The target is a tail protein from Alphaproteobacteria, possibly a single domain of it. The site spans its N-terminal stretch, nearby loops and several strands, and the binder is a nanobody (VHH).

Target sequence: MITPGRLDLTVQRWSPFDYTIQLPVGIDFTGATAAMQARLYRDAPGEPILSLVNASSAGQGLSFTTETTDDIATSFLRIRINETTAEAILLNAGKAGADVVLAYDIHITGGGFAKTRWYEGALIVRAGATQ

Starting nanobody: QVQLQESGGGLVQPGGSLRLSCAASGRTPSNPQTSWFRQAPGKEREFVAVASGEAGLLFYADSVQGRFTVSRDDAKNTVYLQMNSLKPEDTAVYYCAISWLTVSTKARIYWGQGTQVTVSS

The predicted pose of the binder on its target:
């Protein structure tokens, strides 16, 4: 059983987001699929406010790389959000200038596991001045 | 320049308990990942458990789930493996490993020398 990692992420509006998670040593996530969604609250109905899936390039989404050191695989999960996507996240309650705090999690299928929640937390979208 | 010292292994009867320690010395980052592996005679090294320092992720191999628990004492720079309800199948050399992200696609891994756990009547 996996206890999901708690990881709060901060996205600065008006700039791109790029964050890398080191996945557990000894599990090879090569070829894994992943999905990350952010919503106003956990289990909120309807369409997610942010939805990321695998990306195979330097584009927006989730990507895996794996290295082998001492015959042990270590995989990395890169999370990328384009600045235009961050800019499009609406401020709830019409409160201009306020940060938006979303609930998110990350599901990964791979590494010998069925779809499982590996990470969860707050996705904090911070307002900015320079656009 | 990081060294790991495992301790707490020994001989125990089936159903018994042991607590392994993995103490790190030298310069470590603030949020290393600590893992436990084991190797039984004639078998491949296998993953036992991991505790992620950054996010608090905990994961256990199916064979030890519900019997083993990882915990940390950050003040002592030490990670523990509490092993309960031990079985003869748990007999192995137990290794700890510490790892952290050096660049976005590279990690550094340091290994301890191992501690023997023997479960027999």
């Amino acid at each position: 059983m996996i206890t999901p990692g708690r990881l709060d992420l901060t996205v600065q509006r008006w700039s791109p987001f790029d964050y890398t998670i080191q996945l557990p040593v000894g599990i090879d996530f090569t070829g894994a699929t992943a999905a990350m969604q952010a919503r106003l609250y956990r289990d909120a109905p309807g369409e997610p406010i942010l939805s990321l899936v695998n990306a195979s390039s330097a584009g927006q989404g989730l990507s895996f790389t794996t290295e082998t050191t001492d015959d042990i695989a270590t995989s990395f999960l890169r999370i990328r959000i384009n600045e235009t996507t961050a800019e499009a996240i609406l401020l709830n309650a019409g409160k201009a200038g306020a940060d938006v705090v979303l609930a998110y999690d990350i599901h990964i299928t791979g590494g010998g596991f069925a779809k499982t929640r590996w990470y969860e937390g707050a996705l904090i979208v911070r307002a900015g001045a320079t656009q | 320049q990081v060294q790991l010292q495992e301790s707490g292994g020994g001989l125990v009867q089936p159903g018994g308990s042991l607590r392994l320690s993995c103490a790190a010395s030298g310069r470590t980052p603030s949020n290393p990942q600590t893992s436990w592996f084991r190797q039984a005679p004639g078998k491949e090294r296998e993953f036992v458990a991991v505790a992620s320092g950054e996010a608090g992720l905990l994961f256990y191999a199916d064979s030890v789930q519900g019997r083993f628990t990882v915990s940390r004492d950050d003040a002592k720079n030490t990670v523990y493996l509490q092993m309960n309800s031990l079985k003869p199948e748990d007999t192995a050399v137990y290794y700890c490993a510490i790892s952290w992200l050096t660049v976005s696609t590279k990690a550094r891994i340091y290994w301890g020398q191992g501690t023997q756990v023997t479960v027999s009547s």

All structures and outcomes here are computed, and none has been measured. Residues are numbered sequentially along each chain, without antibody numbering. Changes are always to the nanobody, and each variant is compared with the parent, the best design so far.

What does L101H/A107N do in CDR3, where both original residues rest on target F76 and the A107 backbone hydrogen-bonds to target E67?

Prediction: The variant ranks lower and is dropped. H101 adds a backbone hydrogen bond to target Q22, and N107 bonds to target T74. These polar contacts may not repay the cost of fitting new side chains around F76.

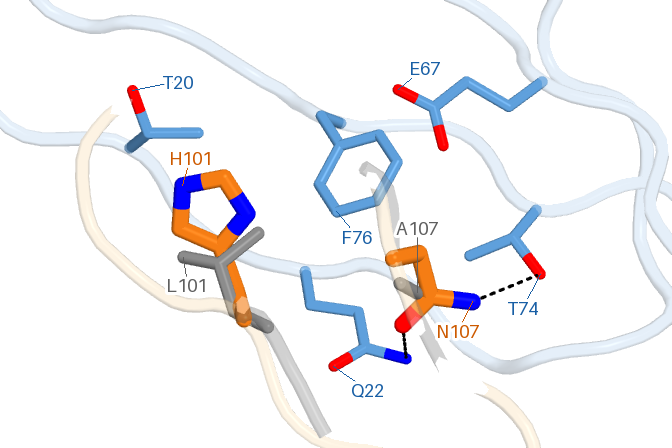
L101H/A107N near target Q22, T74 and F76, with old side chains gray, new ones orange and target residues blue. These views use one predicted model apiece and draw its polar contacts as dashes; the text counts only contacts that most of the models share.

What about L101Q alone, replacing the same leucine on target F76?

Prediction: Computed binding goes up, making this the parent. Q101 keeps F76, lies against target Q22 and bonds to it through the backbone. Histidine made that bond too, so the advantage may lie in glutamine's flexible fit or in leaving A107 alone.

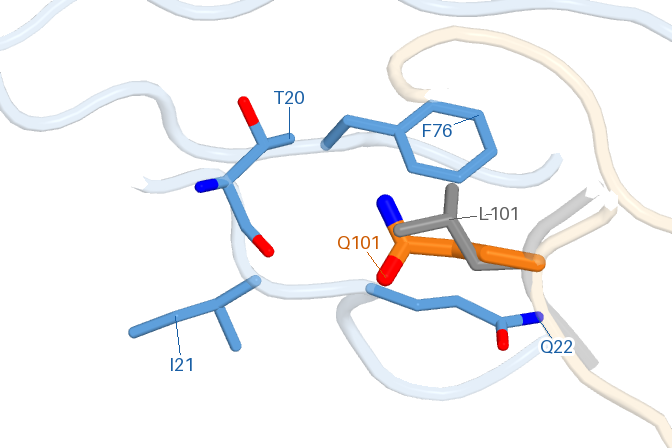
L101Q beside target Q22 and F76.

How does K106R/R108K fare in CDR3, where K106 touches target E67 and R108 has no steady partner?

Prediction: The ranking barely moves, and the parent stays. R106 forms a salt bridge with E67, while K108 makes no lasting contact. Trading one positive residue for another probably adds little.

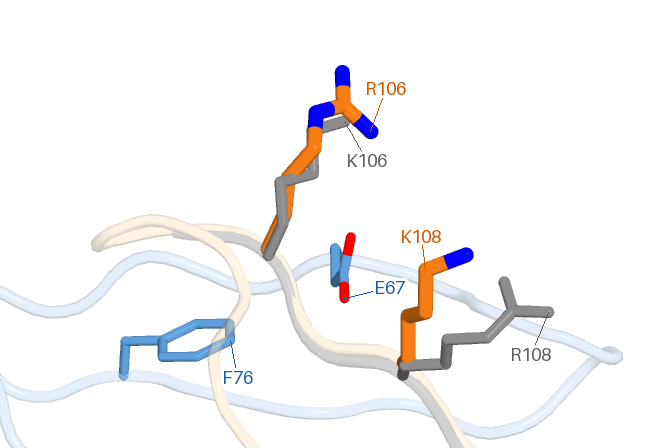
K106R/R108K with target E67 and F76.

In CDR2, L58 pairs backbones with target T3, and F59 sits among target I2, I27, F113 and W118. What follows from L58F/F59L?

Prediction: Computed binding is about level, so neither change is kept. F58 preserves the backbone bond, and L59 trades target I27 for P24. The greasy patch seems to accept either hydrophobic side chain.

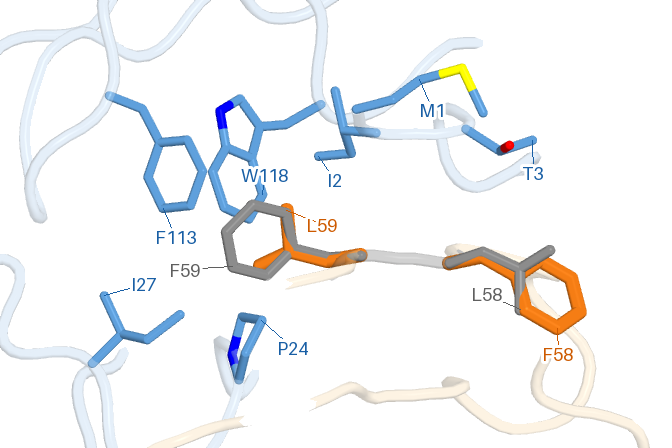
L58F/F59L with target I2, T3, F113 and W118.

What does A55F/L58F/S99A/I109E do? In CDR2, A55 touches target G5 and pairs backbones with R6, as L58 does with T3. In CDR3, S99 bonds to target Q22 and I109 leans on target T69.

Prediction: The variant ranks far lower and cannot be placed reliably on the target. L58F was tolerated earlier, which points toward bulk at 55, the missing serine hydroxyl or the charge at 109.

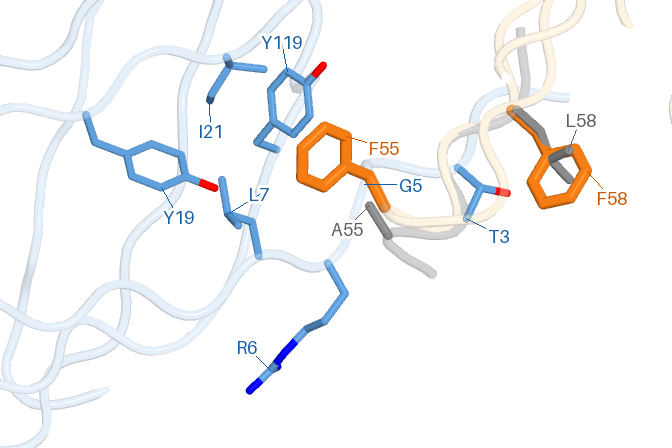
A55F and L58F near target T3, G5 and R6.

What happens with L58P/S99P/S104P, given that L58 bonds to target T3, S99 bonds to target Q22, and CDR3's S104 only grazes target T20 and F76?

Prediction: The predicted effect is strongly negative, with no dependable binding mode. Proline lacks a backbone NH and restricts the chain, so it could disrupt the pairing with T3 or reshape CDR3.

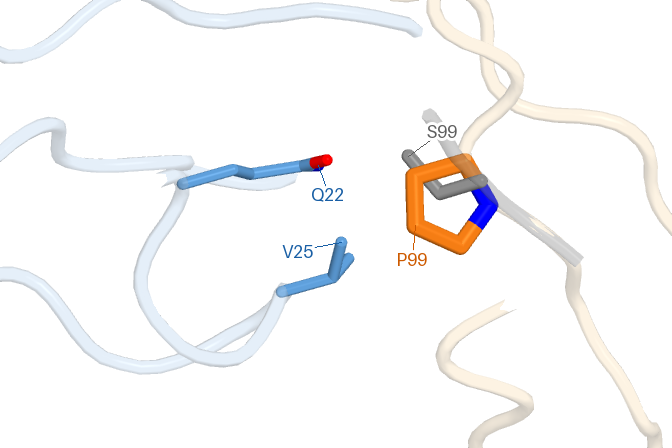
S99P near target Q22 and V25, with the variant laid onto the parent's pose.

How does L57E/F59T/K106R compare? CDR2's L57 lies on target G5, W118 and Y119, F59 fills the patch around target F113, and K106 touches target E67.

Prediction: It is predicted to bind much worse. E57 bonds to Y119 but leaves G5 and W118, while T59 loses target I27 and F113. R106 again bridges to E67 and seemed harmless before, so lost hydrophobic packing is the likely cause.

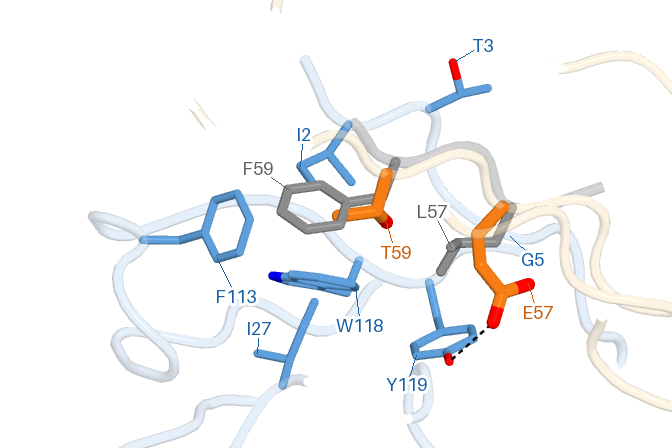
L57E/F59T facing target I27, F113, W118 and Y119.

What about S35K/L57K/F59E/T105I? CDR1's S35 brushes target V25, L57 and F59 share target W118, and CDR3's T105 rests on target T65.

Prediction: Computed binding goes down sharply, and no trustworthy pose emerges. Burying charges at 57 and 59 against nonpolar surface is a plausible cause, though the other changes may contribute.

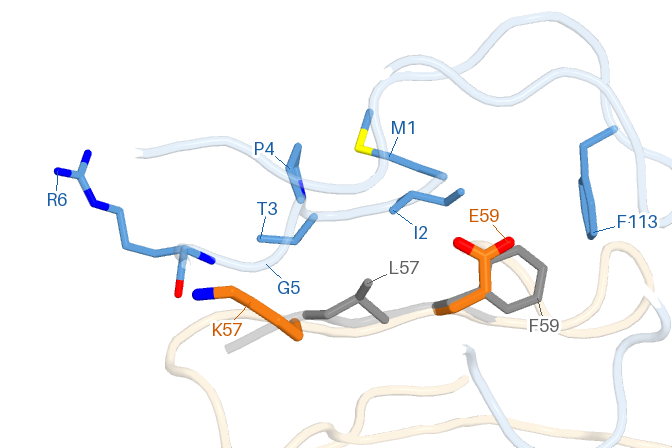
L57K and F59E near target I2, G5 and F113, with the variant laid onto the parent's pose.

What does S35I/A55V do, with S35 only skimming target V25 and A55 lying along target G5 and R6?

Prediction: Predicted affinity holds steady, and the parent is retained. I35 settles on V25 and V55 reaches target L7, but the nanobody's framework F37 loses target V25 and G26. Gains and losses may cancel.

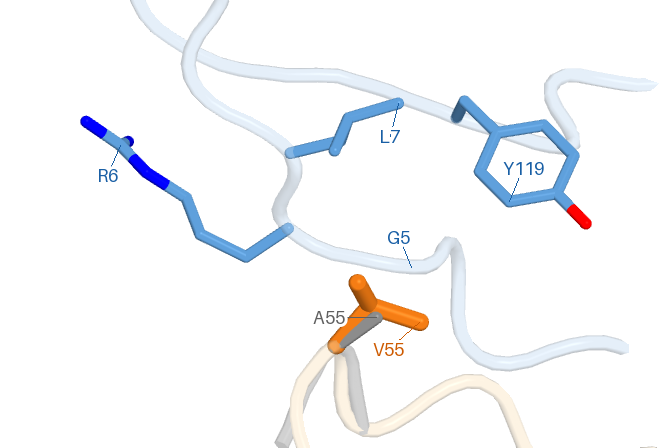
A55V beside target G5, R6 and L7.

What follows from A107K, where the alanine sits on target F76 and bonds through its backbone to target E67?

Prediction: Predicted affinity falls steeply. K107 touches target T74 but loses both original contacts, and the nanobody's Q33 loses its bond to target L23. Together with the earlier asparagine variant, this suggests there is little room at 107.

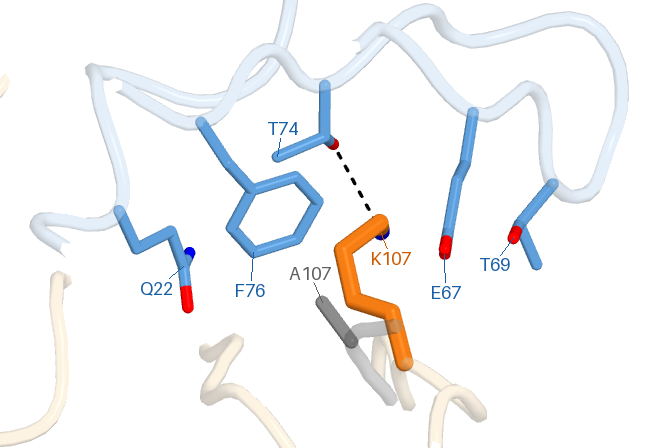
A107K among target E67, T74 and F76.

How does S52Q/S104R/T105G/K106R fare? CDR2's S52 has no steady partner, S104 grazes target T20 and F76, T105 touches target T65, and K106 touches target E67.

Prediction: The predicted effect is positive, and all four changes enter the parent. Q52 bonds to target Y119 and the Q22 backbone, R106 bridges to E67, and G105 makes only faint contact. R104 lies on T20 and target R78, despite the latter's like charge. Glutamine's longer reach may help, but no single change can be credited.

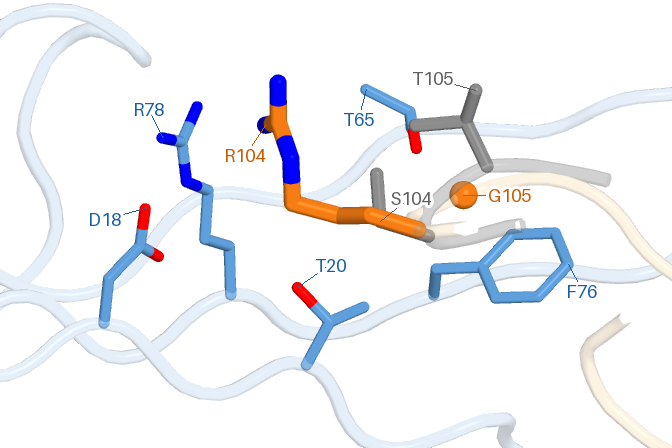
S104R and T105G near target T20, T65 and R78.

What does R108K do alone, at a CDR3 position without steady target contact?

Prediction: The ranking is essentially unchanged, so arginine stays. Lysine finds no partner either and keeps the same charge.

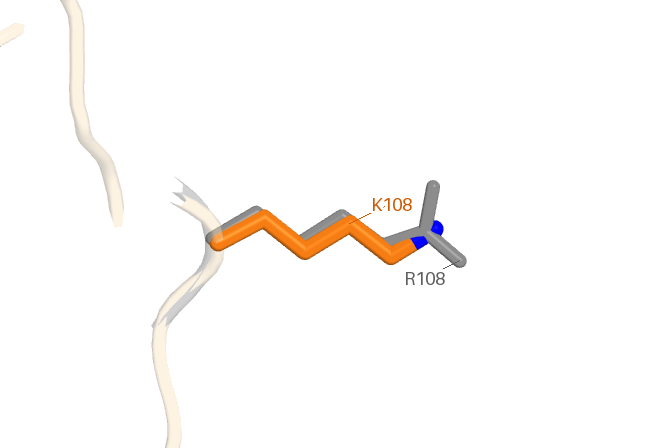
R108K, with no target residue close enough to draw.

What about A55L/S99R, where A55 lies along target G5 and R6, and S99 bonds to target Q22?

Prediction: The variant ranks much lower. L55 trades G5 for target Y119, and R99 keeps Q22 while reaching target V25, T74 and E67. However, the nanobody's Q101 loses its bonds to target T20 and Q22, and its Q33 loses the bond to L23. The long arginine may be pushing its neighbors out of place.

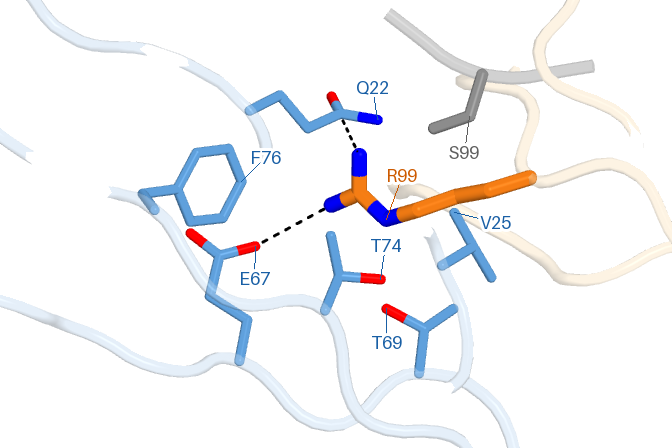
S99R among target Q22, V25, E67 and T74.

What happens with G53R/T102V/V103R, at CDR2 and CDR3 positions that have no lasting target contact?

Prediction: It is predicted to bind better and becomes the parent. None of the new side chains gains a steady partner, although the nanobody's A55 now touches target L7. The contacts leave the gain largely unexplained.

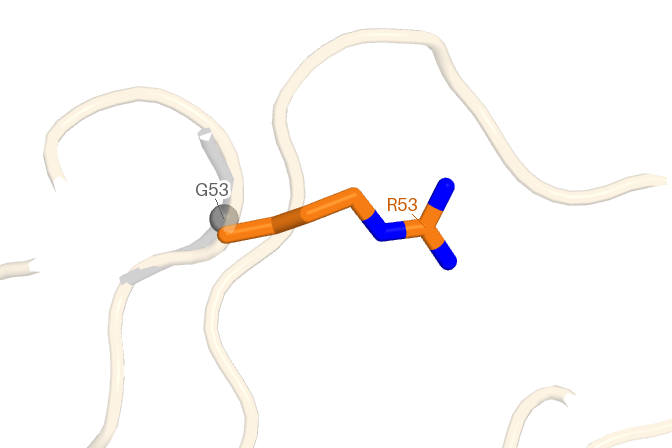
G53R, with no target residue close enough to draw.

What does L57S do to the leucine now nestled among target I2, G5, W118 and Y119?

Prediction: Computed binding goes down a long way. Serine bonds to the G5 backbone but gives up all that packing. As with glutamate and lysine here, a polar side chain appears to be a poor substitute for leucine.

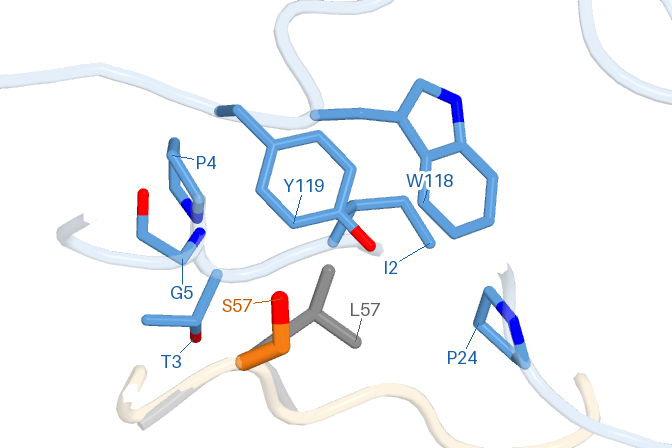
L57S with target I2, G5, W118 and Y119.

How does R108K fare in this parent, where R108 still lacks a steady target partner?

Prediction: The predicted effect is neutral, and the change is left out. Lysine again stays clear of the interface.

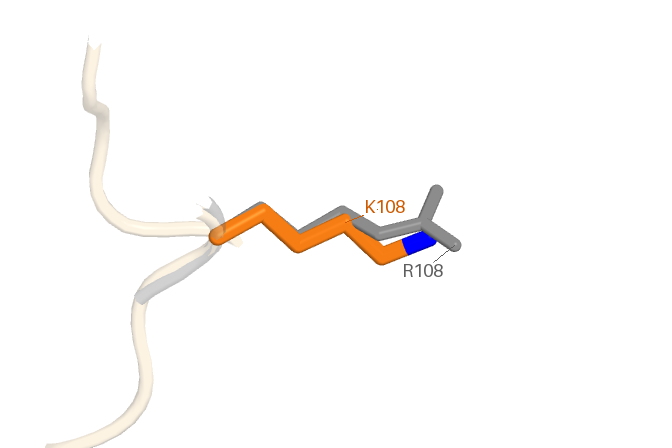
R108K, too far from the target for any of its residues to be drawn.

What follows from P32D/A55E, where CDR1's P32 has no steady contact, and A55 touches target G5 and L7 and pairs backbones with R6?

Prediction: Predicted affinity rises, and both changes are kept. D32 has no partner, while E55 retains G5 and the backbone bond but loses L7. Elsewhere, the nanobody's S35 bonds to the target V25 backbone and its F47 meets target G26. A subtle resettling may explain the gain, since neither acid forms a salt bridge.

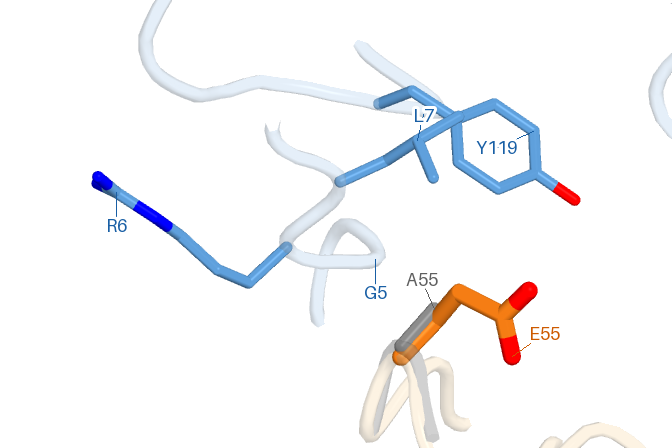
A55E beside target G5, R6 and L7.

This variant is the best overall, ranking far above the start with a confidently predicted interface. It carries P32D/S52Q/G53R/A55E/L101Q/T102V/V103R/S104R/T105G/K106R.

Final nanobody: QVQLQESGGGLVQPGGSLRLSCAASGRTPSNDQTSWFRQAPGKEREFVAVAQREEGLLFYADSVQGRFTVSRDDAKNTVYLQMNSLKPEDTAVYYCAISWQVRRGRARIYWGQGTQVTVSS

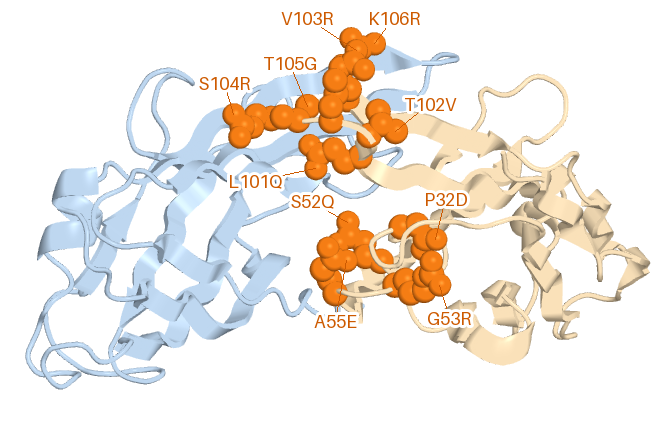
The final complex, with the target pale blue, the nanobody pale orange and changed side chains as orange spheres.

What does this target want from a binder?

The predictions favor hydrophobic side chains at nanobody positions 57 and 59, covering target I2, F113, W118 and Y119, with the backbones of 55 and 58 paired to target R6 and T3. Framework F37, F47 and W111 cover target V25, G26, I27 and I72.

Around target Q22, the favored design uses neutral hydrogen-bonding residues: Q33, Q52, S99 and Q101. A small alanine at 107 fits against target F76, while arginines at 104 and 106 meet target D18 and E67, though the one at 106 shows no clear benefit of its own. Position 108 accepts arginine or lysine.

The clearest things to avoid are a polar residue at 57 and lysine at 107. Polar residues at 59, replacements for S99, large hydrophobic residues at 55 and prolines in the contact loops also look unfavorable, although each appears only alongside other changes.